# Side-chain replacements in a minibinder for a Pirellulaceae protein

The target is a signal peptide and transmembrane protein from Pirellulaceae, possibly a single domain of it. Its site combines a helical surface with neighboring loops and strands rich in serine and threonine.

Target sequence: MSVTISIAPTSEDTWIIRNAVYRWLVARVADLHADQPDVVEQLTISGYCGGISLDRHLQESPELARRIADALRATIDHIRTHAGPLTDDSDAPWPELQPQVCTALDDLQLLLDRFAVVADP

Starting binder, a helical protein of 69 residues: SIEELYKQFARYIKDNRRNYRAFADDGIITEDEAEEKYEEMLSSAIELLKERYGDDEDFDVDEFLSLLQ

All structures and binding outcomes here are computed, not measured. Each mutant is made from the working design, the best so far, and its replacements carry forward only if it improves on that design.

## Gln8His, Asp15Leu and Arg18Lys

With Gln8His, Asp15Leu and Arg18Lys included, the binder is predicted to fall far short of the working design. His8 preserves a hydrogen bond to target Gln42, but positions 15 and 18 lose their salt bridges to target Arg56 and Asp55, respectively, which may contribute.

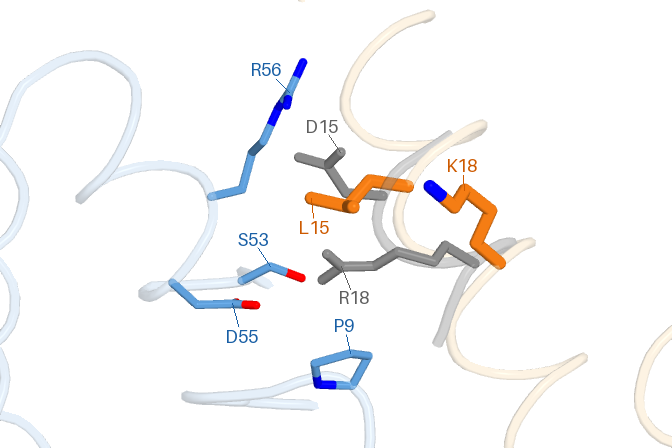
Arg18Lys and Asp15Leu near target Asp55 and Arg56, with old side chains gray, new ones orange and target residues blue. Throughout, dashed lines are the polar contacts of just the one model drawn; only those that persist from model to model count as bonds in the text.

## Ala22Thr

Against the working design, Ala22Thr likely loses on predicted binding. Alanine rests against target Pro9, whereas threonine meets target Thr10 and Ser11. Binder Phe23 loses its own contact with that Thr10, suggesting that the branched newcomer crowds its neighbor.

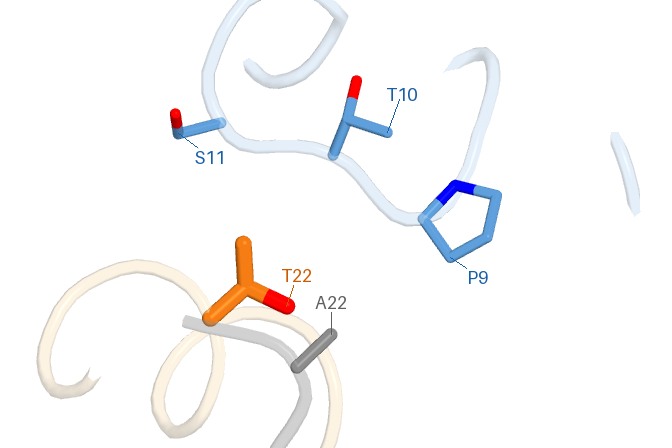
Ala22Thr beside target Pro9, Thr10 and Ser11.

## Asn19Gln

Carrying Asn19Gln, the binder is expected to attach less firmly. The longer amide keeps a hydrogen bond to target Ser6 but exchanges target Ser53 for Thr14, perhaps a less useful partner.

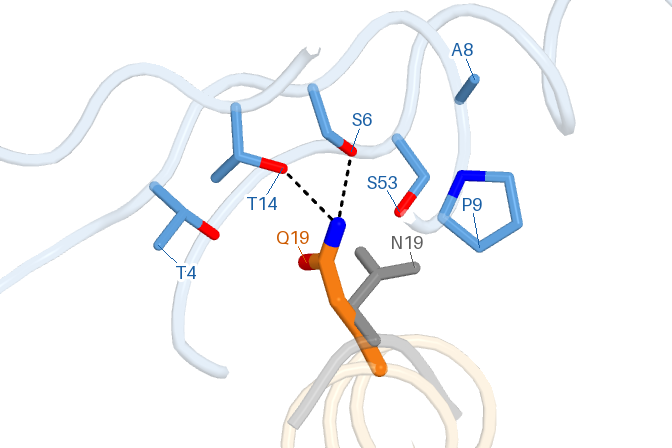
Asn19Gln among target Ser6, Thr14 and Ser53.

## Asp15Phe, Arg18Ile and Met41Ile

With Asp15Phe, Arg18Ile and Met41Ile, the binder is predicted to underperform the working design. Ile41 retains methionine's contacts, and Phe15 lies against target Ser53 and Arg56. The salt bridges at positions 15 and 18 disappear, however, as do hydrogen bonds to the backbone of target Tyr48. Added packing apparently fails to compensate.

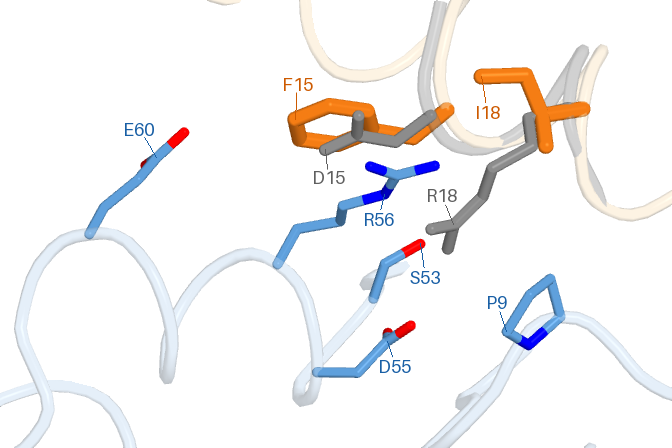
Arg18Ile and Asp15Phe near target Ser53, Asp55 and Arg56.

## Arg18Lys, Tyr20Trp and Ala45Val

Together, Arg18Lys, Tyr20Trp and Ala45Val lose on predicted binding. Trp20 covers more of the target, but Lys18 sits near the like charge of target Arg56 with no offsetting salt bridge. Val45 also gives up alanine's backbone hydrogen bond with target Tyr48.

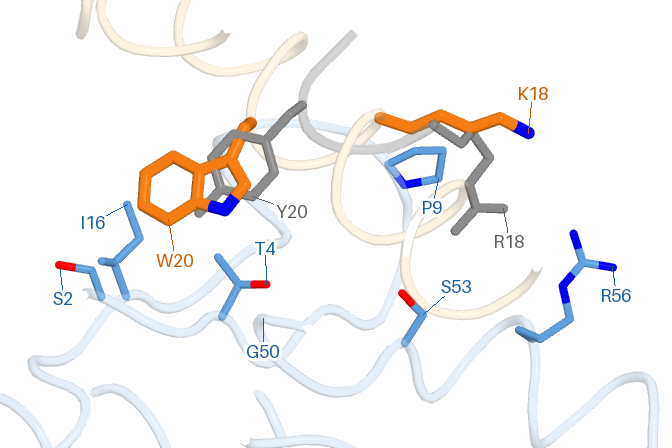
Arg18Lys and Tyr20Trp with target Ser2, Thr4, Ile16 and Arg56.

## Tyr12Asp and Arg52Tyr

Carrying Tyr12Asp and Arg52Tyr, the binder is expected to hold far less firmly. Tyr12 spreads across target Ile45, Ser46 and Cys49 and hydrogen-bonds to target Gln42 and His57. Aspartate gains a salt bridge to target Arg56 but cannot cover the same surface. Tyr52 meanwhile forfeits the salt bridge to target Glu41.

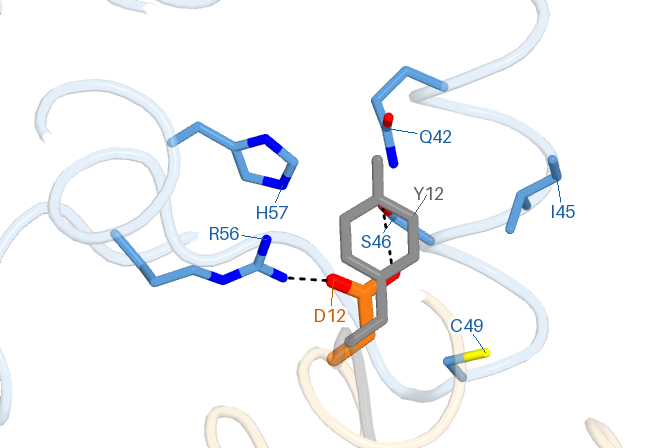
Tyr12Asp among target Gln42, Ile45, Cys49 and His57.

## Asp15Gln, Asn16Trp and Ala45Met

With Asp15Gln, Asn16Trp and Ala45Met, the binder is predicted to trail the working design badly. It cannot be placed reliably, so its new contacts are unknown. Binder Asn16 and Ala45 both lie against target backbone in the working design, where larger side chains may not fit.

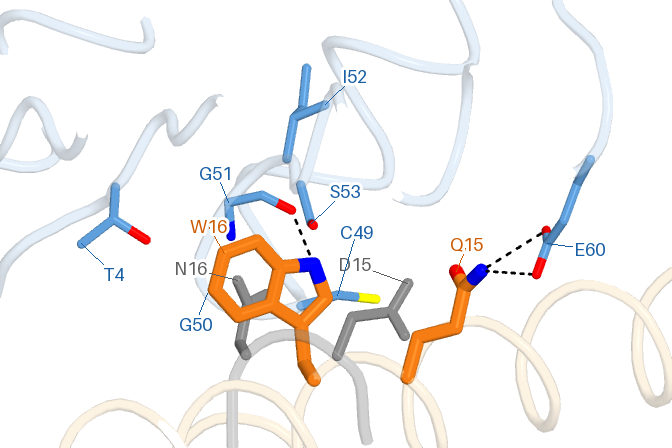
Asn16Trp and Asp15Gln with target Cys49, Gly50 and Gly51.

## Ala45Gln

Against the working design, Ala45Gln loses heavily on computed binding. Glutamine only grazes target Tyr48 and Cys49, and the backbone hydrogen bond to that tyrosine is gone. This single replacement suggests that a small side chain lets the binder's second helix approach closely.

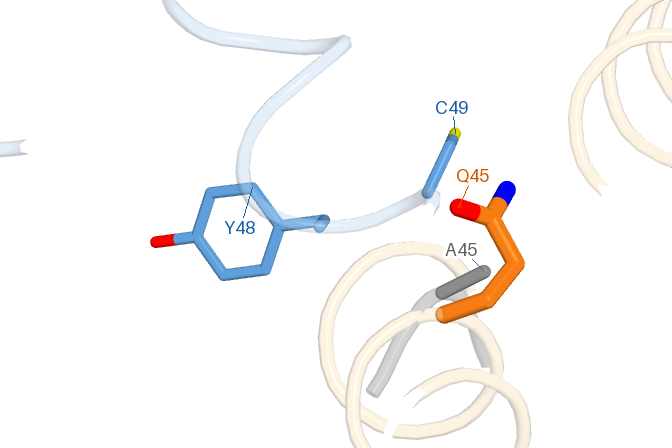
Ala45Gln beside target Tyr48 and Cys49.

## Phe23Asn and Leu48Phe

Carrying Phe23Asn and Leu48Phe, the binder is modelled as attaching much more weakly. Phe23 covers target Thr10, Ser11 and Thr14, a patch that the smaller asparagine scarcely reaches. Phe48 still meets target Tyr48, but nearby binder Arg52 loses its salt bridge, so either replacement could be responsible.

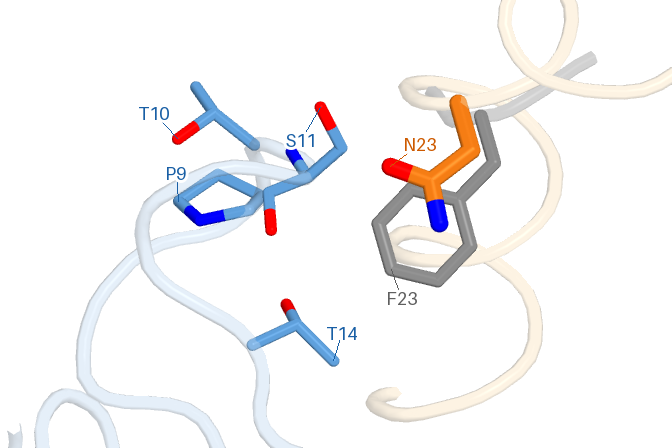
Phe23Asn near target Thr10, Ser11 and Thr14.

## Arg11Tyr and Glu40Leu

With Arg11Tyr and Glu40Leu included, the binder is expected to underperform the working design. Position 11 trades its salt bridge with target Glu60 for a hydrogen bond, while Leu40 settles against target Met1. Contacts are both gained and lost elsewhere, leaving no clear cause.

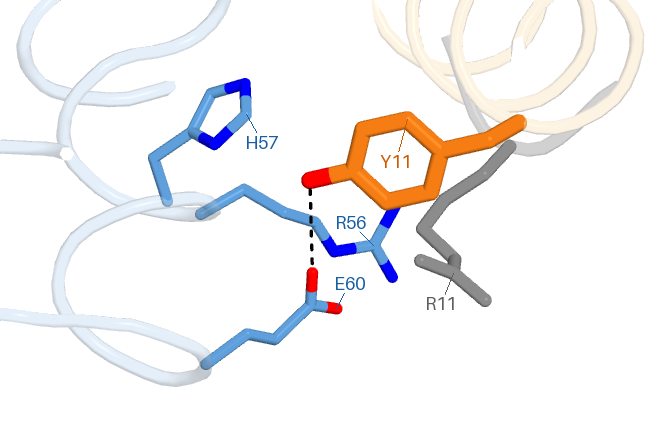
Arg11Tyr beside target Arg56 and Glu60.

## Asp15Lys and Arg18Pro

Asp15Lys with Arg18Pro loses by a wide margin on predicted binding. Lys15 switches salt-bridge partners from target Arg56 to Asp55, and Pro18 makes no lasting contact. Proline lacks a backbone amide hydrogen and may disrupt the binder's first helix.

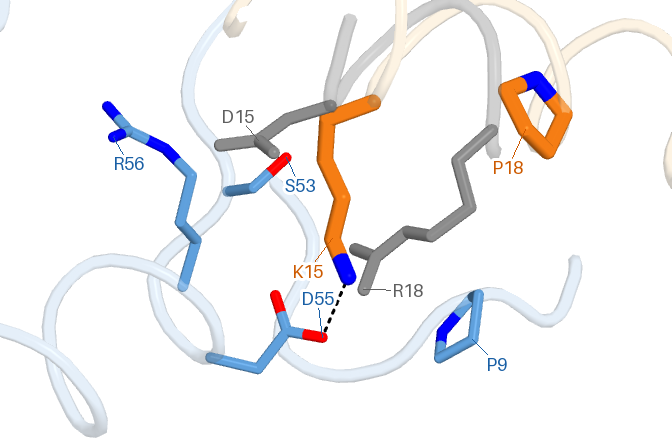
Asp15Lys and Arg18Pro near target Asp55 and Arg56.

## Arg18Trp

Carrying Arg18Trp, the binder is expected to attach about as firmly, and the working design stays unchanged. Tryptophan merely brushes target Pro9 and Arg56. Arginine's attraction to target Asp55 may be offset by repulsion from that Arg56, so its removal alone probably does not explain the earlier losses.

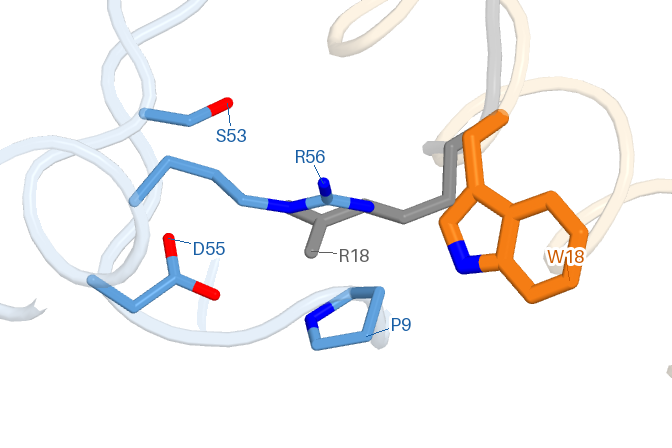
Arg18Trp with target Pro9, Asp55 and Arg56.

## Ile13Glu and Glu40Arg

With Ile13Glu and Glu40Arg included, the binder is predicted to do far worse than the working design. No dependable arrangement of the complex emerges, so only the old contacts offer clues. Binder Ile13 rests on target Cys49, while Glu40 hardly reaches target Met1. Burying a charge in place of isoleucine is a plausible cause, though Arg40 may also contribute.

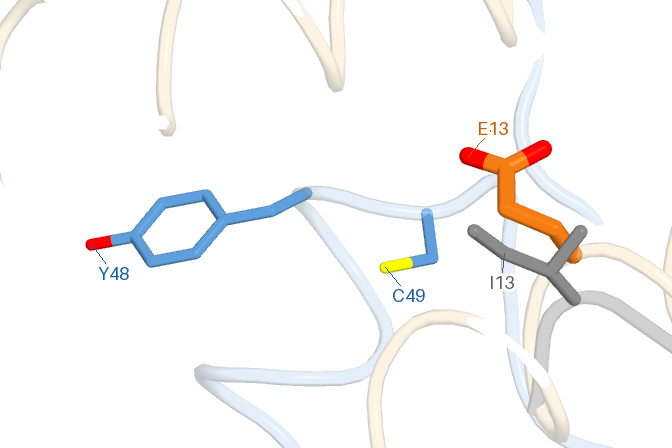
Ile13Glu near target Tyr48 and Cys49.

## Phe9Met, Tyr20Thr and Met41Asn

Against the working design, Phe9Met, Tyr20Thr and Met41Asn together win on predicted binding, and all three carry forward. Met9 and Asn41 still touch target Cys49, while Thr20 lets go of target Thr4. Elsewhere, binder Leu5 and Tyr12 gain contacts with target Ile45 and Ile52, respectively, although binder Asn16 loses hydrogen bonds to the backbone of target Cys49 and Gly51. Less bulk may let the helices settle better, but no replacement can be credited alone.

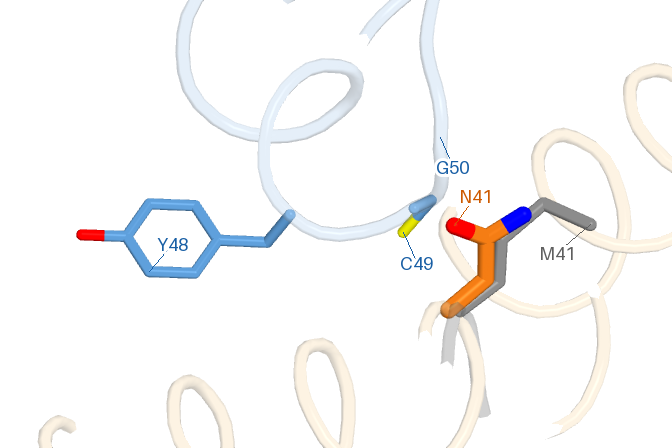
Met41Asn beside target Tyr48, Cys49 and Gly50.

## Ala22Ile, Ala45Phe and Arg52Leu

Carrying Ala22Ile, Ala45Phe and Arg52Leu, the binder is expected to attach far less firmly than the new working design. Ile22 spans target Pro9, Thr10 and Ser11, and Phe45 presses against target Tyr48 and Cys49. Yet position 45 again loses its backbone hydrogen bond, and Leu52 cannot form arginine's salt bridge to target Glu41. The larger side chains may add contacts while holding the helices away from their best position.

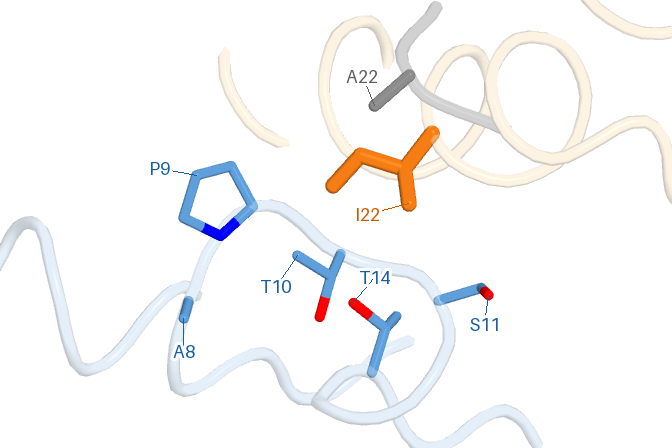
Ala22Ile with target Pro9, Thr10 and Ser11.

## Asn19Lys

With Asn19Lys included, the binder is predicted to outbind the working design, and the replacement is kept. Lysine preserves the hydrogen bonds to target Ser6 and Ser53 and adds one to target Thr4. Nearby, binder Asn16 regains its bonds to the backbone of target Cys49 and Gly51. A flexible chain ending in an amino group seems to suit this cluster of hydroxyls. Length alone is unlikely to be the reason, since glutamine, tried in the starting design, loses the bond to Ser53.

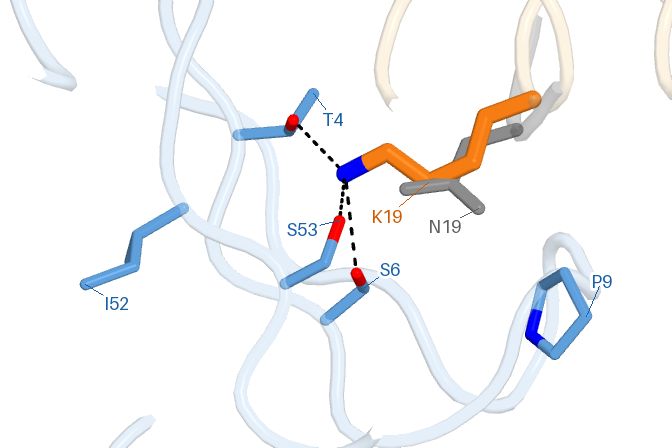
Asn19Lys among target Thr4, Ser6 and Ser53.

## Arg11Gln and Leu67Tyr

Against the working design, Arg11Gln with Leu67Tyr comes out ahead on computed binding, and both carry forward. Binder Arg11 forms a salt bridge with target Glu60 but also sits near the positive charge of target Arg56. Neutral glutamine gives up the bridge and lies against that Arg56, possibly relieving repulsion. Neutrality is no guarantee, however, as the earlier mutant containing Tyr11 shows. Position 67, in the third helix, makes no lasting target contact before or after, so the contacts cannot reveal its share of the gain.

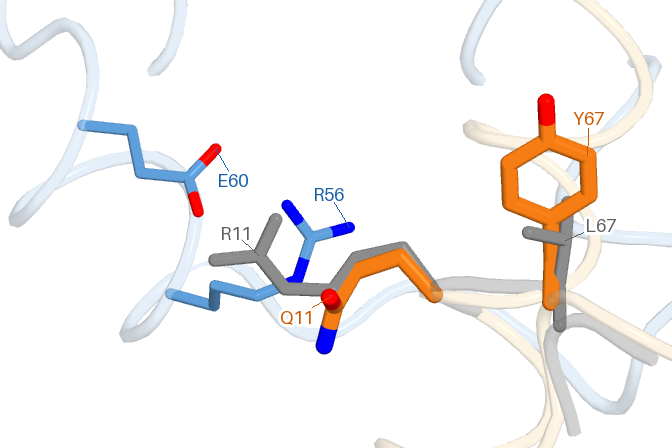
Arg11Gln and Leu67Tyr, shown with target Arg56 and Glu60.

## The final design and what the target favors

The best design combines Phe9Met, Arg11Gln, Asn19Lys, Tyr20Thr, Met41Asn and Leu67Tyr. It is predicted to bind far better than the starting binder, and its interface is modelled with confidence.

Final binder: SIEELYKQMAQYIKDNRRKTRAFADDGIITEDEAEEKYEENLSSAIELLKERYGDDEDFDVDEFLSYLQ

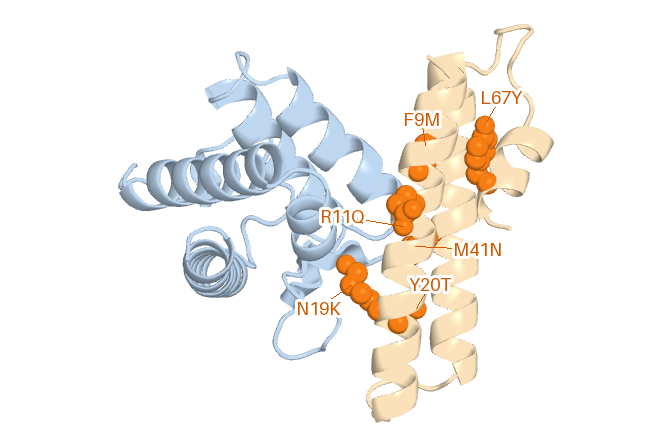
The final complex, with the target pale blue, the binder pale orange and the side chains that differ from the start as orange spheres.

Along the binder's first helix, the predictions favor tyrosine at position 12, which both packs and hydrogen-bonds, and nonpolar side chains at 9 and 13 against target Cys49. Polar residues follow: aspartate at 15 for target Arg56, asparagine at 16 for the backbone of target Cys49 and Gly51, and lysine at 19 for target Thr4, Ser6 and Ser53. Alanine at 22 appears to leave room for phenylalanine at 23 to cover target Thr10, Ser11 and Thr14. On the second helix, they favor alanine at 45 and leucine at 48 against target Tyr48, with arginine at 52 opposite target Glu41.

The predictions argue against enlarging either alanine, placing an acid at 12 or 13, adding bulk at 16 or putting proline within the first helix. The evidence is most direct at positions 19, 22 and 45, where single replacements change the outcome. The other preferences are inferred from contacts and from mutants with several replacements.